Shaping a minibinder against 4-diphosphocytidyl-2-C-methyl-D-erythritol kinase

The surface our binder covers is mostly helical, with a short strand and some loop residues alongside, and it mixes hydrophobic side chains with charged ones. It belongs to 4-diphosphocytidyl-2-C-methyl-D-erythritol kinase from Actinomycetes. The binder is 70 residues long and lays two helices against it.

Here is the target: MSLADGGGPAWVRASAPAKINLHLGVGPVRYDGFHPLATVYQAVGLLDEVTVAPAADWTVTVAGDERLALSDVPEDGTNIAVRAARLLAEHAGLDEPVSVRIDKGIPVAGGMAGGSADAAATLVACDALWQLGTPREELMLLAAELGSDVPFALVGGTAVGTGRGEVVVPAMVRGDYWWVVTGAAQGLSTPQVYGEFDVIAEGLGVGEPEIPDELMEALRAHDLEKLALSLHNDLEPAAIRLRPELSDVLATGIDETALGALVSGSGPSCLFLCSGREHAHQVAQSLRLAKAGDPVTVARGPVPGARVERFG

Here is the starting binder: MTERERRIARRAEIAERYRAFLKSYAELYEENYERLSAKNDDGQASAAAQELLRDYGRERRDLIRELAEV

Here is the predicted structure of the unmutated complex.
């Protein structure tokens, strides 16, 4: 069961991107406790990197900018990256512990699926470390088991997500999109945000979510004004209820010339659509001066999904 | 006042209406939550609150549309 014959790399480093939701439609909670989703994902150039190496025990360590709330990332077996490594090992019939080092670039608990990116990066890194050659469709099944957003982190680019978000179909888009992302010192609990949404949904008879044609048309045409009008997040009112200062953050970005703004997923990160690279940097600087977030970051999308970067 | 200064002023006005709009939903959300969570309530928010909560996305888009016209 050991692959330690000296034919494989001593370590592997992979990266995976943050996701944003250009559209997040949320249906009523189902009997099984999950919400049906209809979303348009885009992977953006905020990356986590994961380095795996053979070790005596399963371990995980976390590093990155302290403003990313790193203390909220578990450094034990509950970390989704360790779970991903162990799941792949079990799938392959291996008993080969690894150390997992995570270098965070994605806001923790910010609505951008940083944990899902870590899981995806770990899957591809361990697959390479153990030289398994695991078929893509098998990696996608493992990803879906780990979390609803993990499949998209493997896919990257721009894609439609359905089911609980794990059914991912790539979409064709034209060009690159420039975003400003505001972080917050404290994350928001995704279960709490969905709980607040459920109160709203119960009273209003919310139906099955859909992807509007206008959004897909804007993406195919690279029509930024139409895209700004089409940005949508059903969780946004719930997120603002739990974190009222988000209304001030969103409005500040609009005042500072962003084309459109929305809460990222369950929040509290906010996204600001810009006309290009230079505009994004201007808006980001204005938001920093207004102290509208910490950190305030420029990101470009679409970018590729999880991939091996280096090995040794 | 220059045309550039007028556009800046219009944008700031729209941004403030956007801020106020988002905050008004927090108040209506709280009202709706209390009514729907009460065991003895008939489970209905007021018709006005339901209409506003239902129309959140449309009202938001209208403000962004005004902004694009600046």
């Amino acid at each position: 069961m050991s692959l330690a014959d000296g034919g494989g790399p001593a370590w592997v480093r992979a990266s995976a991107p943050a996701k944003i939701n250009l559209h997040l439609g949320v249906g009523p909670v189902r009997y099984d406790g999950f919400h049906p989703l209809a979303t348009v994902y885009q992977a953006v150039g905020l990356l986590d990197e994961v380095t795996v190496a053979p070790a005596a025990d399963w371990t995980v360590t976390v590093a990155g900018d302290e403003r990313l709330a790193l203390s909220d990332v578990p450094e034990d077996g509950t970390n989704i990256a360790v779970r991903a490594a162990r799941l792949l090992a079990e799938h392959a019939g291996l008993d080969e512990p690894v150390s997992v080092r995570i270098d965070k670039g994605i806001p923790v608990a910010g609505g951008m699926a940083g944990g899902s990116a870590d899981a995806a990066a770990t899957l591809v890194a361990c697959d390479a470390l153990w030289q398994l050659g695991t078929p893509r469709e098998e990696l996608m099944l493992l990803a879906a088991e780990l979390g609803s957003d993990v499949p998209f982190a493997l896919v990257g680019g721009t894609a439609v997500g359905t089911g609980r978000g794990e059914v991912v179909v790539p979409a064709m888009v034209r060009g690159d999109y420039w975003w400003v992302v505001t972080g917050a010192a404290q994350g928001l609990s995704t279960p709490q945000v969905y709980g607040e949404f459920d109160v709203i949904a119960e009273g209003l008879g919310v139906g099955e979510p859909e992807i509007p044609d206008e959004l897909m048309e804007a993406l195919r045409a690279h029509d930024l004004e139409k895209l700004a009008l089409s940005l949508h997040n059903d969780l946004e009112p719930a997120a603002i209820r739990l974190r009222p200062e988000l209304s001030d953050v969103l409005a500040t970005g609009i005042d500072e010339t962003a084309l459109g703004a929305l809460v990222s997923g369950s929040g509290p990160s906010c996204l600001f659509l810009c006309s290009g690279r230079e505009h994004a940097h201007q808006v980001a600087q204005s938001l920093r001066l207004a102290k509208a977030g910490d950190p305030v970051t420029v990101a470009r999308g679409p970018v590729p999904g999880a991939r091996v970067e280096r090995f040794g | 006042m220059t045309e550039r200064e007028r556009r800046i002023a219009r944008r700031a006005e729209i941004a403030e209406r956007y801020r106020a709009f988002l905050k008004s939903y927090a108040e209506l959300y709280e009202e709706n939550y209390e009514r729907l969570s009460a065991k003895n309530d008939d489970g209905q928010a007021s018709a006005a609150a339901q209409e506003l909560l239902r129309d959140y996305g449309r009202e938001r888009r209208d403000l962004i549309r005004e902004l694009a016209e600046v």

All the structures and changes in binding we discuss are computed predictions, not laboratory measurements. Each trial mutates the parent, meaning the best binder so far. Residues numbered up to 70 are the binder's, and the higher numbers are the target's.

Binder Arg11 hydrogen-bonds to the backbone of target Ile254 and rests against Asp255 and Thr257, while binder Tyr56 hydrogen-bonds to Glu236 and touches Pro237. Does p.Arg11Ala/p.Tyr56Met leave binding better or worse? Far worse, the prediction says. No reliable placement of the binder emerges. Losing hydrogen bonds on both helices is a plausible cause, though we cannot divide the blame.

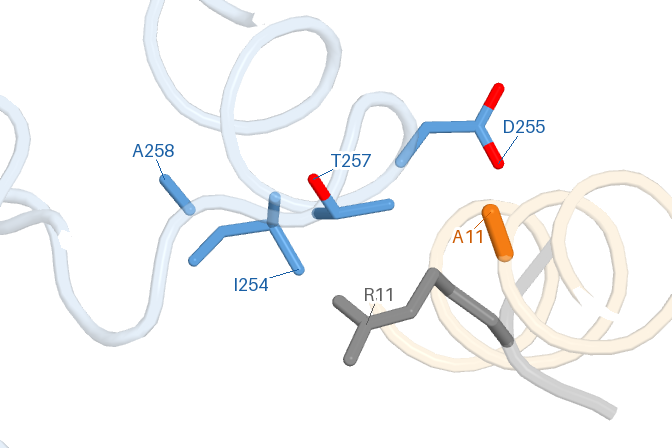
The p.Arg11Ala mutation on the parent's pose near target Ile254, Asp255 and Thr257, with the old side chain gray, the new one orange and target residues blue. Throughout, dashed lines are the polar contacts of just the one model drawn; the description keeps to bonds found in a majority of the models.

On the second helix, Arg60 forms a salt bridge with target Glu236 and hydrogen-bonds to the backbone of Leu231 and Ala261. Binder Ile64 lies against Ala228 and Leu229. Could p.Arg60Glu/p.Ile64Glu weaken the interaction? Yes, it is predicted to weaken greatly, leaving the binder's position uncertain. One new carboxylate would face an acid and backbone oxygens, the other a hydrophobic patch, so either could be responsible.

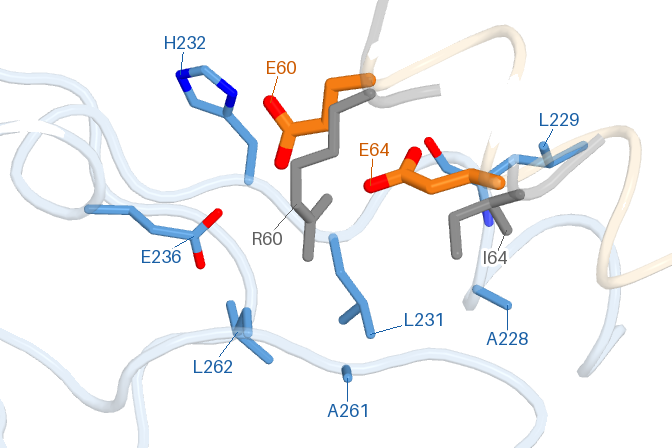
The p.Arg60Glu/p.Ile64Glu pair on the parent's pose, with target Ala228, Leu229, Glu236 and Ala261.

Now take Arg60 alone, with its links to target Glu236 and the nearby backbone. Could p.Arg60Tyr give a tighter hold? No, the modelled hold is far looser, with no dependable bound arrangement. Tyrosine can donate a hydrogen bond, but it is bulky and neutral, which suggests that this site prefers a flexible, positively charged donor.

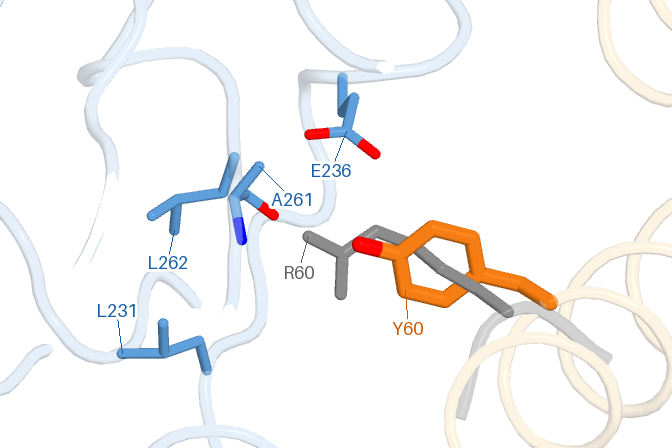
The p.Arg60Tyr mutation on the parent's pose, with target Leu231, Glu236 and Ala261.

Binder Tyr18 covers target Leu250, Ala251 and Ile254, and Leu67 reaches Ile254 from the other helix. If we make p.Tyr18Asp/p.Leu67Tyr, does binding suffer? Yes, predicted binding suffers badly, and the binder finds no clear seat. Aspartate may put a charge against hydrophobic surface, and the larger residue at 67 may crowd it.

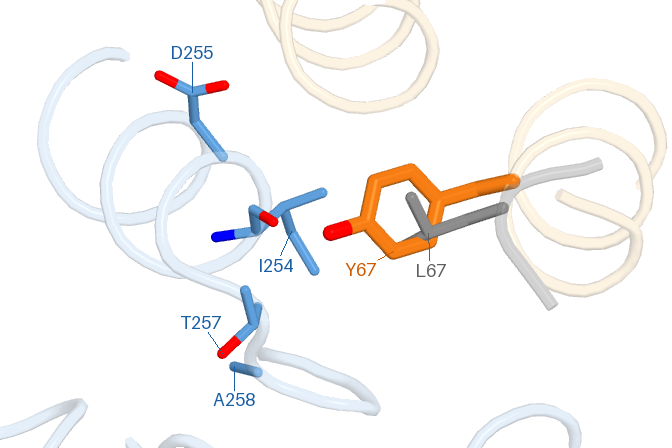
The p.Leu67Tyr mutation on the parent's pose, with target Ile254, Asp255 and Thr257.

Phe21, in the binder's first helix, makes no consistent contact with the target. Tell me, is binding better or worse with p.Phe21Met? It is predicted to be better, and this becomes the parent. Met21 makes no consistent contact either, but Arg19 now leans on target Asp248, and Tyr29 gains a hydrogen bond to the backbone of Phe197. The effect is presumably indirect, perhaps because a more flexible side chain lets the helix settle.

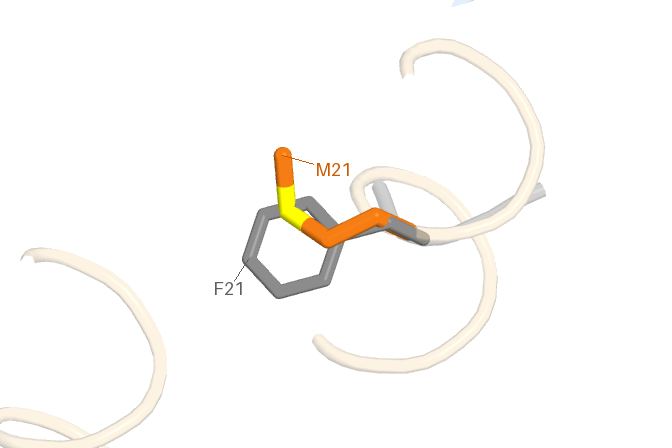
The p.Phe21Met mutation, with no target residue near enough to draw.

Binder Arg61 grazes target Leu229, and Leu67 sits against Ile254. Could p.Arg61Lys/p.Leu67Tyr weaken the interaction? Yes, the computed loss is large, and no trustworthy pose remains. Arginine to lysine keeps the charge, so suspicion falls on Tyr67, which has now appeared in two poor variants, though never alone.

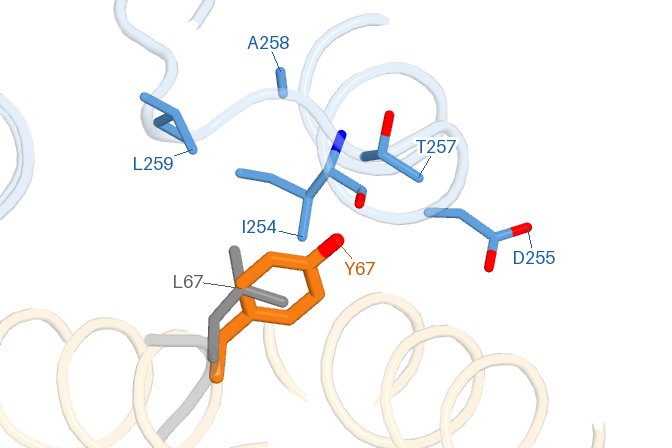
The p.Leu67Tyr mutation on the parent's pose, with target Ile254, Ala258 and Leu259.

In this parent, Tyr18 covers target Leu250, Ala251 and Ile254 and also hydrogen-bonds to the Ala261 backbone. Binder Asn32 just brushes Ile200. Could p.Tyr18Asn/p.Asn32Asp tighten the hold? No, a far looser hold is expected, and the complex is poorly defined. Asparagine probably cannot replace the ring's broad contact, and a charge beside Ile200 may add to the cost.

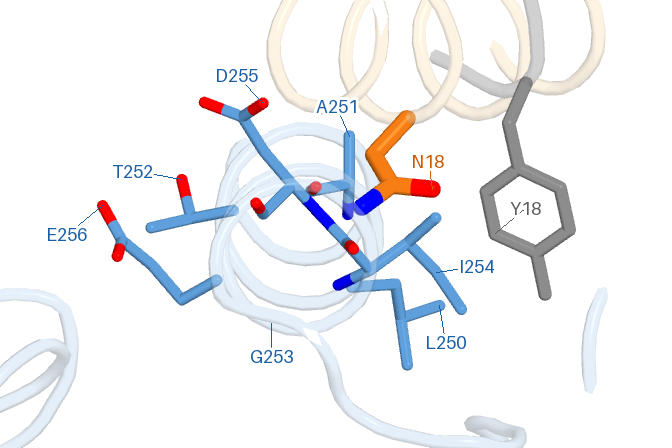
The p.Tyr18Asn mutation on the parent's pose, with target Leu250, Ala251 and Ile254.

The methyl group of binder Ala26 meets target Ile240. Would binding suffer with p.Ala26Gly? Yes, it is predicted to suffer. Gly26 has no lasting contact, and Tyr29 stops resting on target Glu196. Glycine removes a small hydrophobic contact and tends to loosen helices, and both effects may matter here.

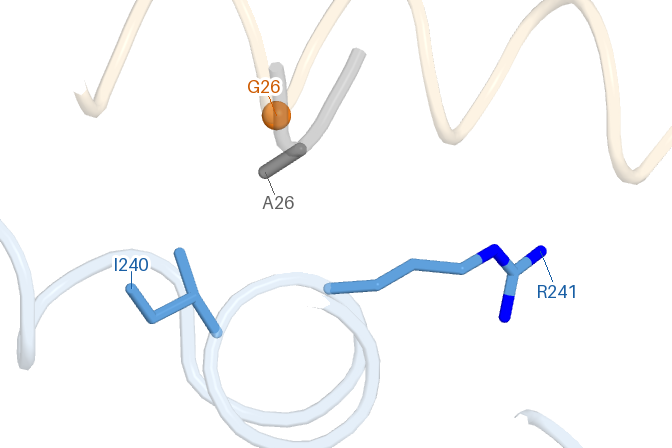
The p.Ala26Gly mutation beside target Ile240 and Arg241.

Binder Gln50 touches target Leu204, while Arg65 only skims Leu229. Is binding better or worse after p.Gln50Met/p.Arg65Glu? Neither; predicted binding is about equal, so we keep the parent. Met50 still meets Leu204 and Glu65 settles against Leu229, but Tyr29 loses its packing against Glu196 and its bond to Phe197. These positions may be tolerant, or gains and losses may cancel.

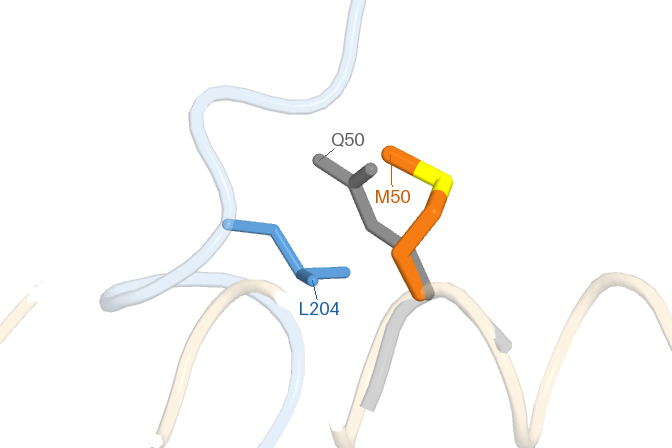
The p.Gln50Met mutation beside target Leu204.

Binder Tyr33 lies against target Glu196 and Val199. Could p.Tyr33Trp weaken the interaction? Yes, the modelled interaction is weaker. Tryptophan keeps those partners and adds Arg241, yet Tyr29 loses its Glu196 packing and Phe197 bond, and Arg11 comes off Asp255. The larger ring seems to gain its contact at the expense of others.

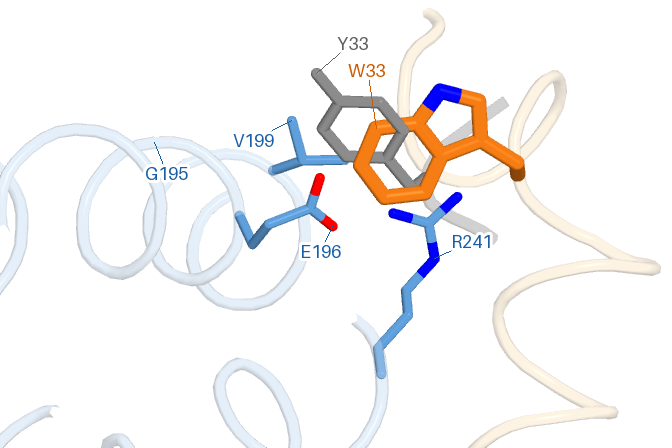
The p.Tyr33Trp mutation among target Glu196, Val199 and Arg241.

Return to Ala26, against target Ile240, and add binder Ser37, which scarcely reaches Val199. Could p.Ala26Val/p.Ser37Lys give a tighter hold? No, the predicted hold is much looser. Val26 still meets Ile240, Lys37 finds no stable partner, and Ala45 picks up target Gly203. Meanwhile Tyr29 loses its backbone hydrogen bonds and its packing against Glu196. Branched valine may wedge the helix away, although the lysine could also contribute.

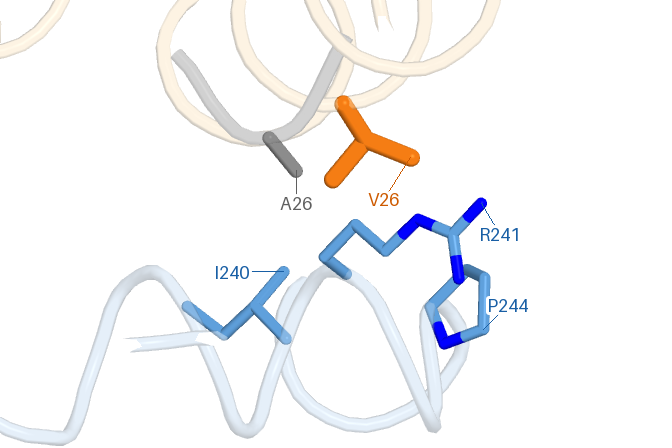
The p.Ala26Val mutation near target Ile240, Arg241 and Pro244.

Binder Arg19 forms a salt bridge with target Asp248 and touches Ala251. Ser46 hydrogen-bonds to the backbone of target Gly203 and also contacts Leu204. Would binding suffer under p.Arg19Phe/p.Ser46Asp? Yes, severely, by the prediction. The binder adopts another pose, with Phe19 against target His232, Asp234 and Pro237, and Asp46 without a regular partner. Losing the charge pair or the serine's contacts may undermine the original arrangement.

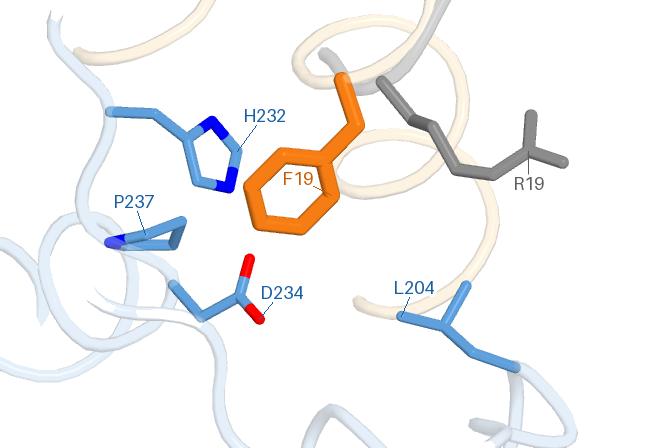
The p.Arg19Phe mutation with the parent laid onto the variant's pose, near target His232, Asp234 and Pro237.

In the current parent, Arg11 rests on target Asp255 and Thr257, and Ala49 on Ile200 and Leu204. Tell me, does p.Arg11His/p.Ala49Ser leave binding better or worse? Computed binding is far worse. His11 keeps the same neighbours, but Ser49 loses its contacts. Elsewhere Arg19 packs less against Asp248, Leu22 leaves Ile240, and Tyr29 loses its bond to the Glu196 backbone. A hydroxyl may suit the hydrophobic patch poorly, and histidine may lack the reach or charge needed at 11.

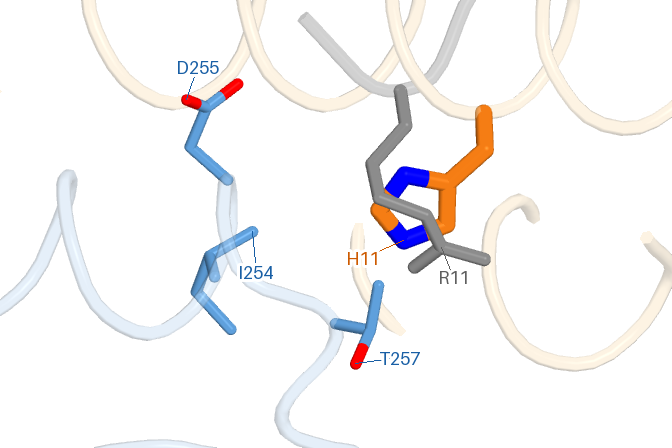
The p.Arg11His mutation beside target Ile254, Asp255 and Thr257.

Binder Tyr29 nestles among target Ile200, Pro237, Ala238 and Arg241 and hydrogen-bonds to the backbone of Glu196 and Phe197. Its neighbour Glu30 touches Arg241. Could p.Tyr29Arg/p.Glu30Met weaken the interaction? Yes, a large loss is predicted, with no convincing pose. The pair removes a well-fitted ring and makes the binder more positive beside Arg241, both plausible penalties.

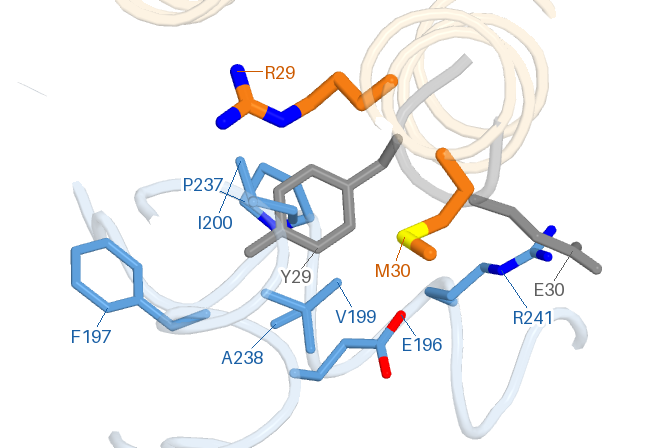
The p.Tyr29Arg/p.Glu30Met pair with target Glu196, Phe197, Ile200, Pro237 and Arg241.

Binder Asn32 makes only glancing contact with target Ile200, and Ser46 bonds to the Gly203 backbone and touches Leu204. Could p.Asn32Ile/p.Ser46Met tighten the hold? Yes, the predicted hold is tighter, and both mutations join Met21 in the parent. Ile32 now sits against Ile200. Met46 touches Gly203 without the hydrogen bond, and Arg19 packs less against Asp248. Better hydrophobic matching at Ile200 is an attractive explanation, but neither mutation is tested alone.

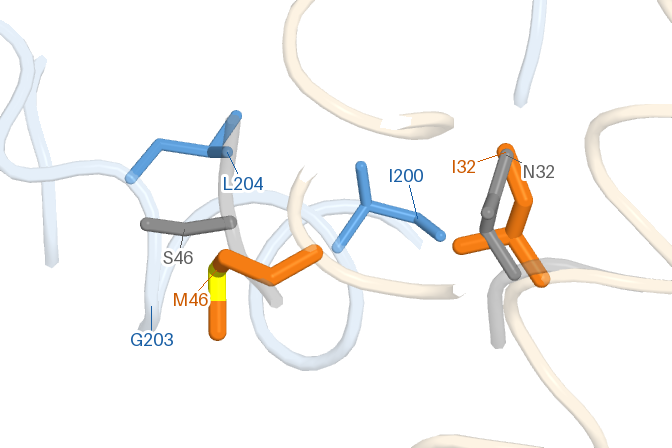
The p.Asn32Ile/p.Ser46Met pair with target Ile200, Gly203 and Leu204.

Binder Lys23 forms a salt bridge with target Asp248, and in this parent Arg60 bonds to the backbone of Leu231 and Ala261. If we make p.Lys23Gln/p.Arg60Lys, does binding suffer? No, it is predicted to improve, and both mutations are carried forward. Lys60 keeps the Ala261 bond and forms a salt bridge with Glu236. Gln23 only brushes Ser247 and Asp248, Arg19 regains its packing against Asp248, and Ala15 loses Ile254. Lysine may place its charge better while Arg19 satisfies Asp248, though the credit belongs to the pair.

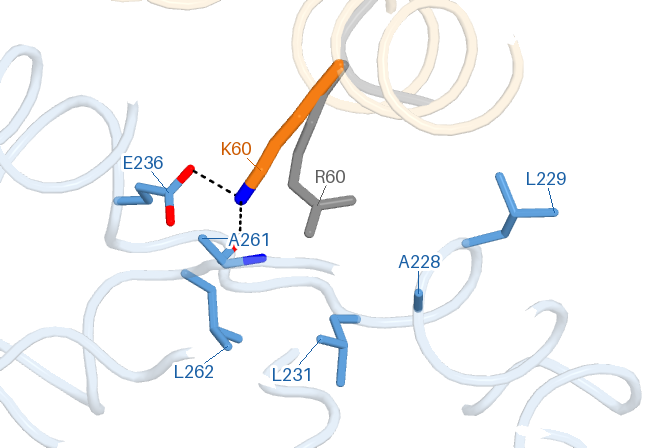
The p.Arg60Lys mutation near target Leu231, Glu236 and Ala261.

Binder Arg11 now hydrogen-bonds to the backbone of target Ile254 and lies against Thr257. Is binding better or worse with p.Arg11Ile? Far worse, as modelled. The binder moves to a different pose, with Ile11 against target Ile200 and Arg241. Isoleucine's side chain cannot donate a hydrogen bond, which suggests that arginine's long, polar reach helps hold this end in place.

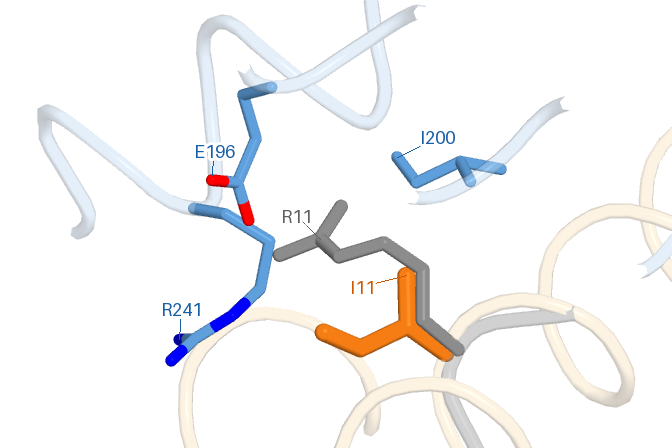
The p.Arg11Ile mutation with the parent laid onto the variant's pose, near target Glu196, Ile200 and Arg241.

The best design overall carries p.Phe21Met/p.Lys23Gln/p.Asn32Ile/p.Ser46Met/p.Arg60Lys. It is predicted to bind far better than the starting binder, and its interface is modelled with confidence.

Here is its sequence: MTERERRIARRAEIAERYRAMLQSYAELYEEIYERLSAKNDDGQAMAAAQELLRDYGREKRDLIRELAEV

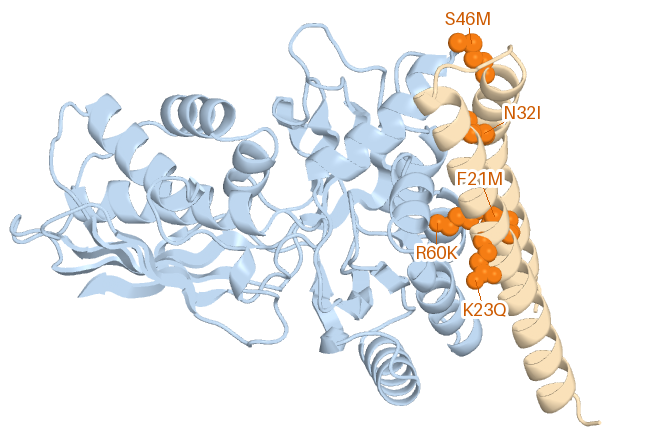
The whole final complex, with the target pale blue, the binder pale orange and side chains that differ from the start as orange spheres.

So what does this target want from a binder? Along the first helix, the predictions favor arginine at 11 near target Ile254 and Thr257, and a small alanine at 26 against Ile240. They also favor tyrosine at 18 over Leu250, Ala251 and Ile254, arginine at 19 beside Asp248, and tyrosine at 29 reaching the backbone of Glu196 and Phe197, although that evidence comes from paired mutations. Methionine at 21 appears to help indirectly, and isoleucine at 32, against Ile200, is favored together with methionine at 46.

Along the second helix, the predictions favor a flexible positive side chain at 60 facing target Glu236, with lysine doing best in company with Gln23. The best design also keeps Tyr56 bonded to Glu236, and nonpolar residues at 49, 64 and 67. The predictions argue against small polar residues at 18, an acid or aromatic ring at 60, glycine at 26, tryptophan at 33 and, less certainly, extra bulk at 26 or 67. They favor hydrophobic contact that fits while leaving Tyr29 and the charged anchors seated.